# Substitutions in a nanobody directed at RimM

Target, the 16S rRNA processing protein RimM from Bacillota: MDKITIIRRIKVKAIVTERLKQELVQQIQEGIKKMEMELSFLEQRNKKALTELTLKASPQVQAVREQFEWEKKKREEGKATLLEQLKKINVLEEGQEVLQGEVEGPVEIKLGDSWDGVLDKEIVIKDGVVVNIR

Starting nanobody, numbered sequentially along its chain: QVQLQESGGGLVQAGGSLRLSCAVSGITASNYAMYWYRQAPGKQRELVAIILSADLTIYADSAKGRFTISRDNTKNTVYLQMDNLKPEDTAVYYCNAFRRSADYWGQGTQVTVSS

Computed backbone of the complex, before any changes:
């Protein structure tokens, strides 16, 4: 048997271009806006819930307040994470390669092939076009 | 018509693993920021992980080191590999695609982690 076909996950890398960089920044900015809307919704629900419990003189007021502060903190942490990623995108240099994903497909292995060459196959794209297969 | 369909949830013992899938149709998932959220009983939904169109991944602190988000562009599917699960990971997990004014959500899949 001179050859065998195996199924491999092959990395897809994208070359950083001005177009890709702008799209990534927009995606993160949209995510930040999404987090801000979620924070606003949480704060509105918190205000309503606490007002209702206070009017009822409920013994649960303090526990509910503590739960909402925890939920607010989790959302603020999410937003801070996105802001940190925005910084990383802004320093990407044009021409760098970034991992975009993986695809799965058959790869033929034959006698004499480099084993590392089989394991390390990659597809490189630039603005949607395959520009290198290595 | 855009659909996000989560699957892979279920009951698992603490310390176990699950792989959630989000099958996407009607849009190309690699053109969107894809999110996983979760909502535990009695709590608001919270962010778990994000994968951007260039496979930059972002994790909430509760997920770092245990969860891995990934994407298979051939299958138009996003995954959440969850390892070393804990009872506090019990929640409905939602897949979300977000871009500009488009905000698409799946129906959610239940994950229950027993002690």
């Amino acid at each position: 048997m001179d050859k065998i076909t195996i199924i491999r996950r092959i990395k897809v890398k994208a070359i950083v271009t001005e177009r890709l960089k702008q799209e990534l920044v927009q995606q993160i900015q949209e995510g930040i806006k999404k987090m801000e809307m979620e924070l606003s919704f949480l704060e509105q629900r918190n205000k309503k819930a606490l007002t209702e419990l206070t009017l009822k003189a409920s013994p649960q007021v303090q526990a509910v307040r503590e739960q909402f502060e925890w939920e607010k903190k989790k959302r603020e942490e999410g937003k801070a994470t996105l802001l940190e990623q925005l910084k990383k995108i802004n320093v990407l240099e044009e021409g760098q390669e970034v991992l975009q994903g993986e695809v799965e497909g058959p790869v033929e292995i034959k006698l004499g092939d480099s084993w590392d060459g089989v394991l390390d196959k990659e597809i490189v794209i630039k603005d949607g076009v395959v520009v290198n297969i290595r | 018509q855009v659909q996000l369909q989560e699957s892979g949830g279920g009951l698992v013992q603490a310390g176990g693993s699950l792989r959630l899938s989000c099958a996407v149709s009607g849009i190309t998932a690699s053109n969107y920021a894809m999110y996983w959220y979760r909502q535990a009983p009695g709590k608001q939904r919270e962010l778990v992980a994000i994968i951007l169109s260039a496979d930059l991944t972002i994790y909430a602190d509760s997920a770092k080191g245990r969860f891995t988000i990934s994407r298979d562009n051939t299958k138009n599917t996003v995954y959440l590999q969850m390892d070393n699960l804990k009872p506090e990971d019990t929640a409905v997990y939602y897949c979300n695609a977000f871009r500009r004014s488009a905000d698409y959500w799946g129906q959610g899949t239940q994950v229950t982690v027993s002690s």

All structures here were predicted, and the binding outcomes were computed from their interfaces rather than measured.

## 1. Ala54 to Ser

When Ser was introduced in place of the binder's Ala54, the complex was predicted to be tighter. In CDR2, Ala54 had rested against target Leu24. Ser54 instead hydrogen-bonded to target Gln27 and made backbone hydrogen bonds with Gln27 and Gln100.

The pose shifted, pairing the backbones of binder Thr57 and target Gln100 and bringing binder Arg19 into a salt bridge with target Glu104. These gains probably outweighed the contacts lost by neighbouring loop residues. This variant became the running best.

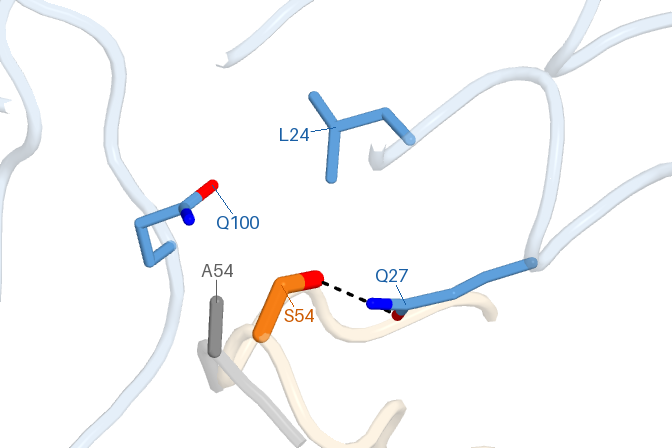
Ala54 to Ser, with the old binder laid onto the new pose, the old side chain gray, the new one orange, and target Leu24, Gln27 and Gln100 blue. Only one of the repeated predictions is pictured each time, with dashes for its possible hydrogen bonds; a bond that most other predictions lack is treated as absent in the text.

## 2. Phe98 to Asn

Phe98 to Asn was tried in CDR3; binding dropped sharply, per the model. The ring had lain against target Lys34, whose long hydrocarbon stem offers a nonpolar surface. A short, polar Asn would presumably cover that surface poorly, although the variant could not be placed reliably enough to show this.

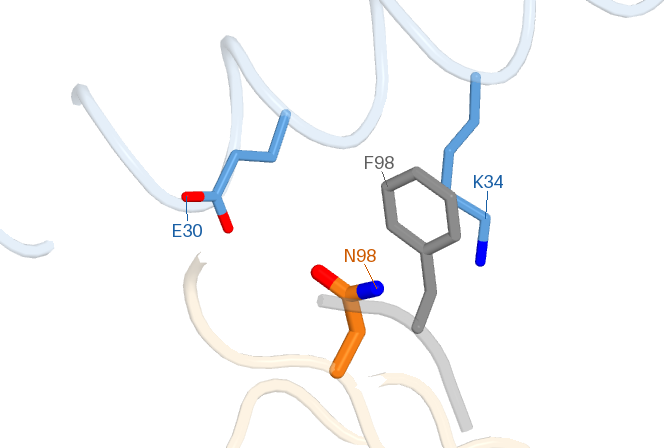
Phe98 to Asn, with target Glu30 and Lys34.

## 3. Leu52 to Thr

For the binder, Leu52 to Thr was predicted to be a strongly affinity-reducing substitution. This CDR2 leucine had leaned on target Gln27, the partner of binder Ser54. No dependable pose emerged with Thr, which is shorter and more polar and may have been unable to fill the same space.

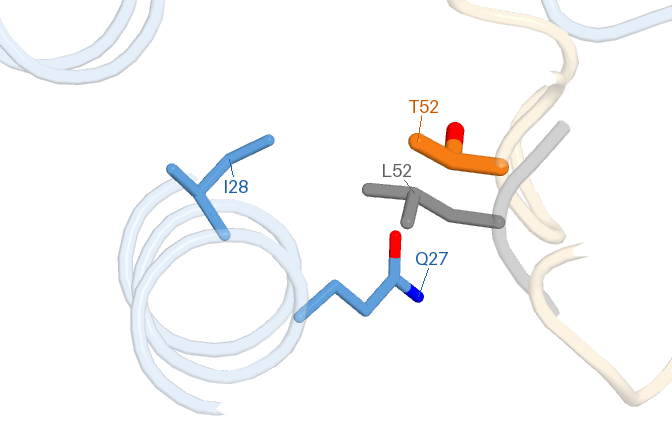
Leu52 to Thr, with target Gln27 and Ile28.

## 4. Asp55 to Asn and Asp103 to Ser

What Asp55 to Asn and Asp103 to Ser produced together was tighter predicted binding. In CDR2, position 55 only grazed target Gln100 and Gly101, before and after. In CDR3, Ser103 gave up the salt bridge to target Lys34 and found no lasting partner.

Meanwhile, binder Tyr37 switched from packing against that lysine to hydrogen-bonding with it, and binder Gln44 traded a hydrogen bond to target Glu71 for contact with Trp70. Both substitutions removed negative charge, but their effects could not be separated here. Both were carried into the running best.

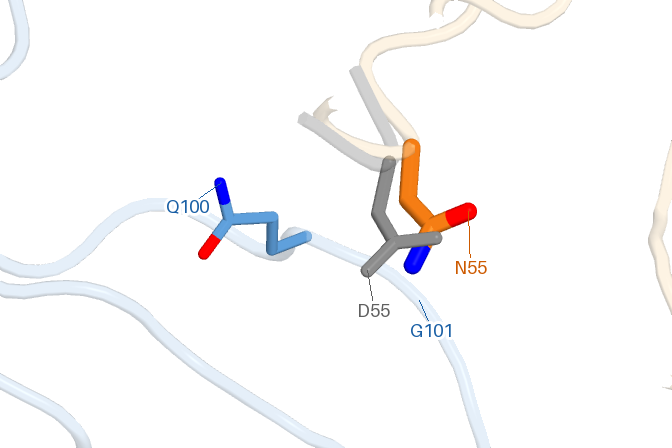
Asp55 to Asn, with target Gln100 and Gly101.

## 5. Asn96 to Pro and Arg100 to Phe

When Asn96 to Pro and Arg100 to Phe were introduced into CDR3, the modelled complex was far weaker. Asn96 had hydrogen-bonded to target Lys34, and Arg100 had made a backbone hydrogen bond to target Glu30. The new arrangement was uncertain. Proline lacks the side-chain amide and constrains the backbone, while Phe removes a positive charge near a glutamate, so either could have been responsible.

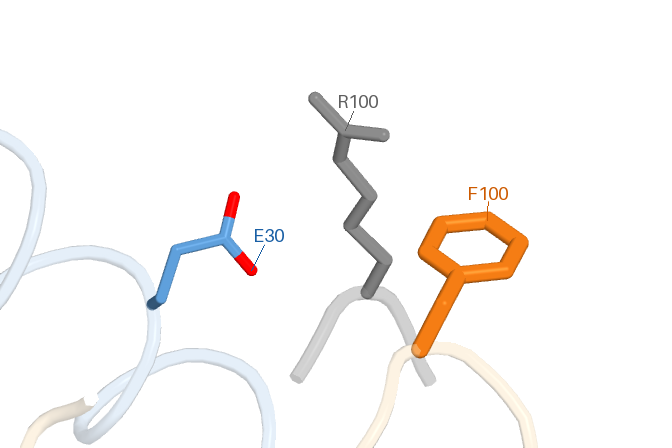
Arg100 to Phe, with target Glu30.

## 6. Ser54 to Tyr and Asn55 to Asp

Ser54 to Tyr was tried with Asn55 returned to Asp; computed binding fell. Tyr54 exchanged serine's hydrogen bonds for packing against target Ala14, Leu20, Leu24 and Gln100, while position 55 stayed peripheral. The binder shifted, separating its Tyr35 from target Met35 and its Leu56 from target Leu24. The bulky ring, the restored charge or both might have caused the decline.

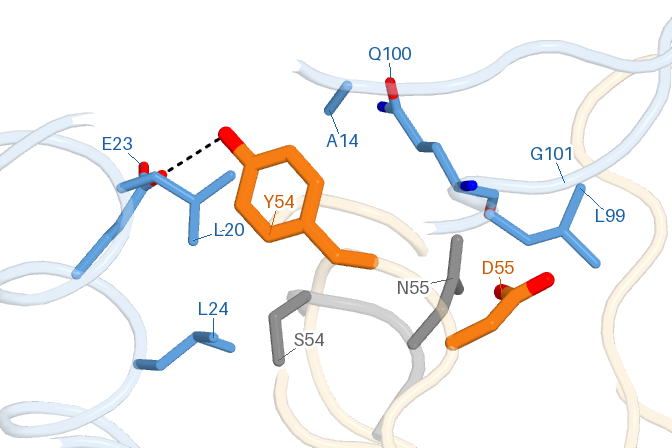
Ser54 to Tyr and Asn55 to Asp, with the old binder laid onto the new pose near target Leu20, Leu24, Gln100 and Gly101.

## 7. Phe98 to Gln

In the modelled complex, Phe98 to Gln was a strongly affinity-reducing substitution. In the running best the ring lay against target Glu30 and Lys34, whereas Gln only brushed Lys34. The pose also moved, drawing binder Gln44 away from target Trp70 and Glu71. Since the longer amide fared badly just as Asn had, the position appeared to need a broad nonpolar face.

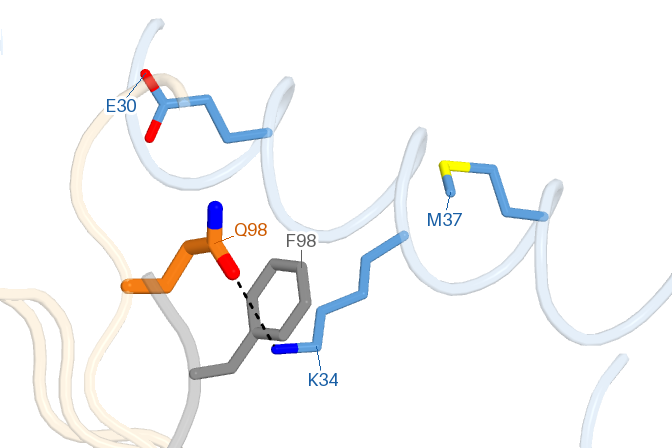
Phe98 to Gln, with target Glu30, Lys34 and Met37.

## 8. Tyr35 to Gly

What Tyr35 to Gly produced was much weaker predicted binding. This CDR1 tyrosine had covered Lys34 and Met35 on a target helix, and without it the binder had no well-defined placement. Glycine removes the whole side chain and loosens the backbone, either of which could have mattered.

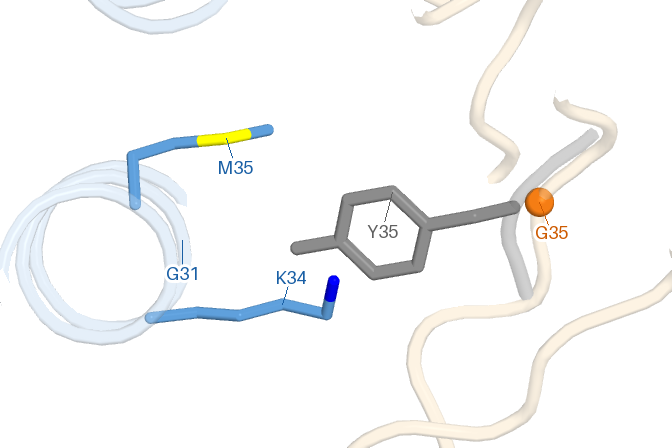
Tyr35 to Gly, with the variant laid onto the earlier pose beside target Gly31, Lys34 and Met35.

## 9. Ser54 to Tyr

When Ser54 to Tyr was introduced alone, predicted binding was about the same. Serine's bonds to target Gln27 and Gln100 disappeared, but the ring met target Ala14, Leu20, Leu24 and Gln100, and Tyr54 hydrogen-bonded to Glu23. In the shifted pose, binder Ser53 gained a backbone hydrogen bond to target Gln27.

Gains and losses apparently balanced, and the running best kept Ser54. Variant 6 differed from this one only by Asp55, suggesting that neutral Asn was preferable there, at least beside Tyr54.

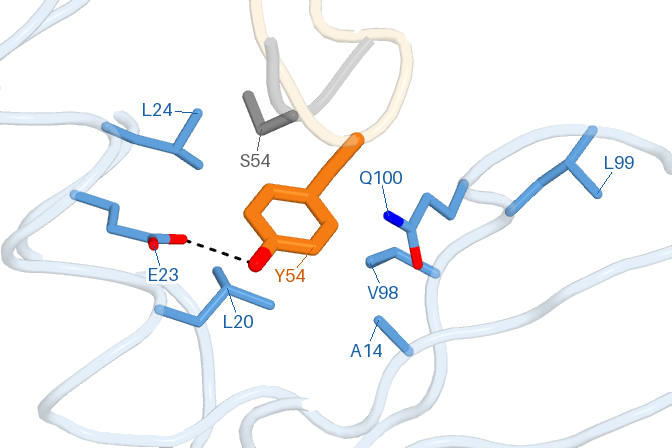
Ser54 to Tyr, with the old binder laid onto the new pose near target Ala14, Leu20, Glu23, Leu24 and Gln100.

## 10. Ile58 to Leu

Ile58 to Leu was tried in CDR2; binding fell steeply, per the model. Ile58 had sat against target Gln85, and Leu reached Thr81 and Leu82 as well, while binder Gln44 lost touch with target Trp70. These contacts did not explain so large a loss. Isoleucine's branching next to the backbone may have mattered more than touching additional residues.

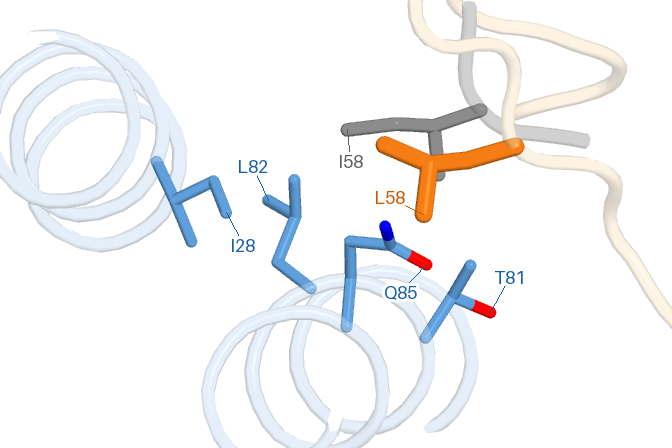
Ile58 to Leu, with target Ile28, Thr81, Leu82 and Gln85.

## 11. Ile58 to Phe and Tyr59 to Thr

For the binder, Ile58 to Phe with Tyr59 to Thr was computed to be strongly affinity-reducing. Ile58 had contacted target Gln85, and its CDR2 neighbour Tyr59 had skimmed target Thr81. The variant gave no trustworthy pose. Phe may have crowded the target helix, but the loss of the Tyr59 ring could also have contributed.

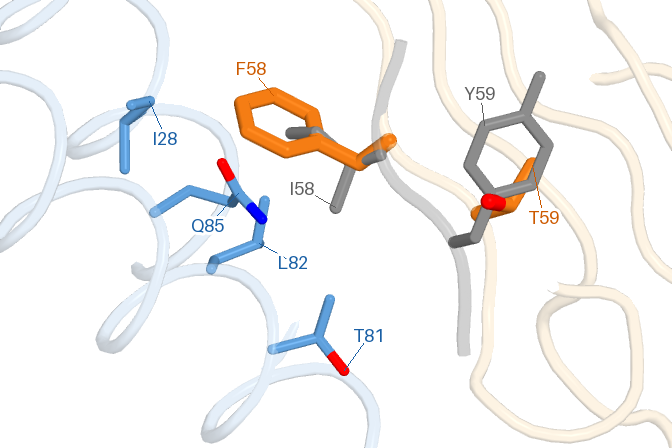
Ile58 to Phe and Tyr59 to Thr, with target Ile28, Thr81, Leu82 and Gln85.

## 12. Tyr35 to Ile and Tyr59 to Asn

What Tyr35 to Ile and Tyr59 to Asn produced was far weaker modelled binding. They removed the ring covering target Lys34 and Met35 and the ring near target Thr81, leaving the binder's position unresolved. The result agreed with a need for tyrosine at position 35, as Gly had suggested, but did not isolate it.

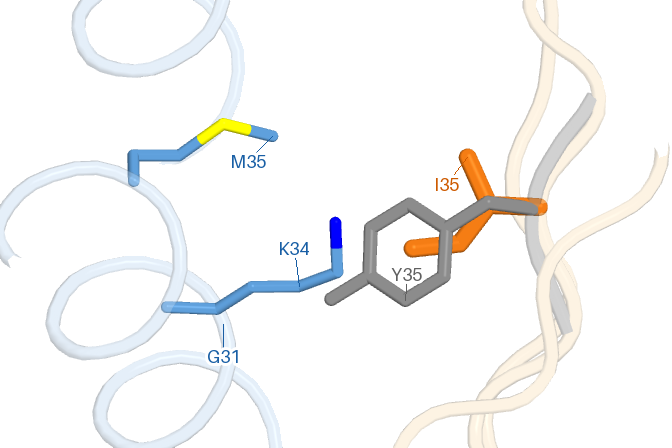
Tyr35 to Ile, with the variant laid onto the earlier pose beside target Gly31, Lys34 and Met35.

## 13. Ser54 to Phe

When Ser54 to Phe was introduced, the predicted complex was weaker. In a shifted pose, Phe lay against target Leu20, Glu23 and Leu24, and serine's hydrogen bonds were gone. Unlike Tyr, Phe has no hydroxyl to offer Glu23 in compensation, which may explain why Tyr had broken even in this same background.

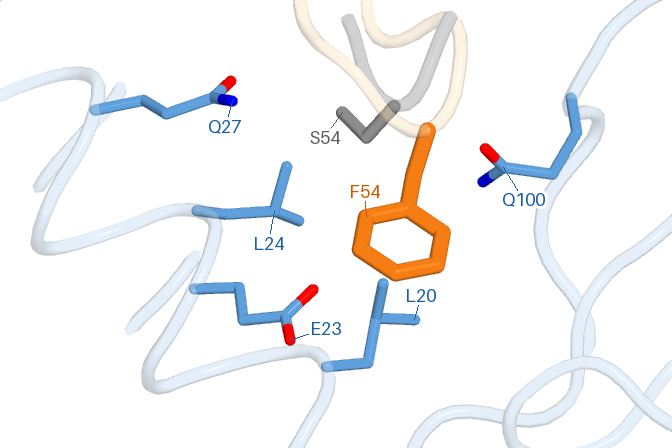
Ser54 to Phe, with target Leu20, Glu23, Leu24, Gln27 and Gln100.

## 14. Tyr59 to Val

Tyr59 to Val was tried; modelled binding dropped. Both residues made only glancing contact with target Thr81. Elsewhere, binder Leu47 gained contact with target Met35 and binder Gln44 lost target Trp70. The contacts offered no clear cause, though Tyr59 may have supported the binder's own structure beside Ile58.

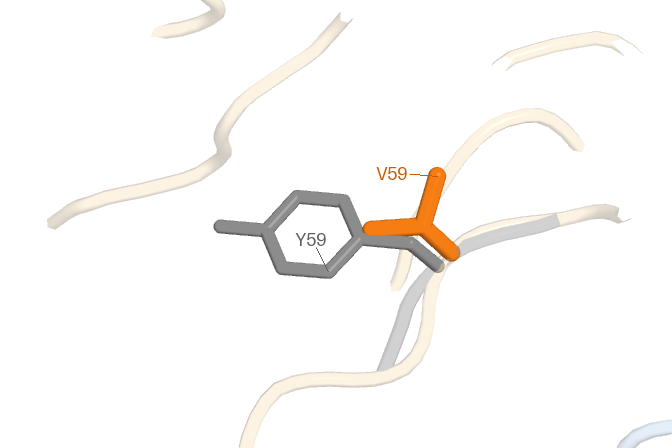
Tyr59 to Val, with no target residue close enough to be drawn.

## 15. Leu56 to Phe

For the binder, Leu56 to Phe was predicted to be an affinity-enhancing substitution. This CDR2 leucine had touched target Leu24. Phe kept that contact and extended to target Ile89 and Gln100, spanning helical and strand residues. The larger ring probably filled this partly hydrophobic site more completely, outweighing a lost backbone hydrogen bond between binder Arg45 and target Arg75. Phe56 joined the running best.

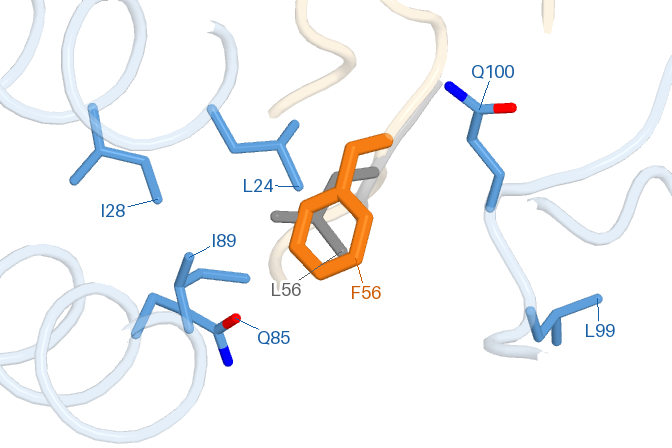
Leu56 to Phe, with target residues including Leu24, Ile28, Ile89 and Gln100.

## 16. Ser54 to Tyr beside Phe56

What Ser54 to Tyr produced in the presence of Phe56 was weaker predicted binding. Tyr again gave up serine's bonds, settled around target Leu20 and Leu24, and hydrogen-bonded to Glu23. This time the shift separated binder Gln44 from target Lys74 and binder Leu47 from target Gly78.

The rings at 54 and 56 may have competed for space near target Leu24, making a previously neutral substitution costly. The running best kept Ser54.

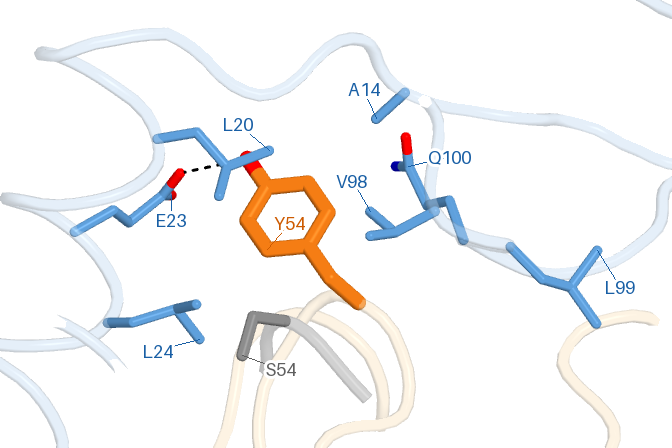
Ser54 to Tyr, with the old binder laid onto the new pose beside target Ala14, Leu20, Glu23, Leu24 and Gln100.

## 17. Tyr59 to Ser and Phe98 to Val

When Tyr59 to Ser and Phe98 to Val were introduced, the computed complex was far weaker. Ser59 remained at the fringe of target Thr81. Val98 still met target Lys34 but no longer reached Glu30, and binder Tyr35 lost its contact with Lys34. Poorer coverage of this helix was a plausible cause, although replacing Tyr59 alone had also been unfavorable.

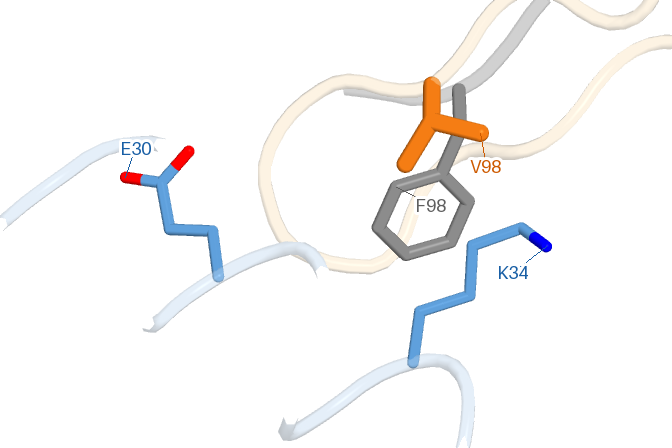
Phe98 to Val, with target Glu30 and Lys34.

## The overall best design

Variant 15 was the overall best, with far stronger predicted binding than the starting nanobody. It carried Ala54 to Ser, Asp55 to Asn, Leu56 to Phe and Asp103 to Ser.

Final sequence: QVQLQESGGGLVQAGGSLRLSCAVSGITASNYAMYWYRQAPGKQRELVAIILSSNFTIYADSAKGRFTISRDNTKNTVYLQMDNLKPEDTAVYYCNAFRRSASYWGQGTQVTVSS

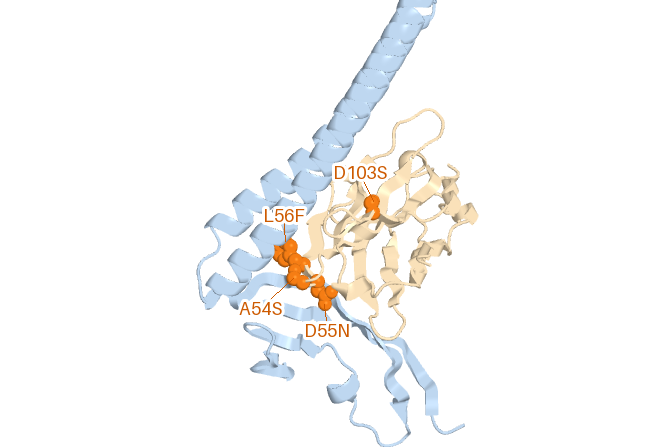
The whole final complex, with the target pale blue, the binder pale orange and the side chains that differ from the start as orange spheres.

## What RimM wants from a binder

Around target Leu24, Gln27 and Gln100, the predictions favored a CDR2 that combined hydrogen bonds with well-fitted nonpolar side chains: a small hydroxyl-bearing Ser at 54, Leu at 52, and an aromatic Phe at 56 reaching target Ile89. Further along, they favored Ile at 58 against target Gln85, with Tyr retained at 59.

Around target Glu30, Lys34 and Met35, they favored the binder's aromatic Tyr35 and Phe98, accompanied by hydrogen bonds from Tyr37, Asn96 and the Arg100 backbone. A salt bridge to Lys34 was dispensable, since neutral Asn55 and Ser103 together were preferred to the aspartates.

The predictions argued against smaller or nonaromatic residues at binder positions 35, 59 and 98, against Thr at 52, and against even the conservative Leu at 58. A ring at 54 was at best neutral, and one to avoid once Phe occupied 56.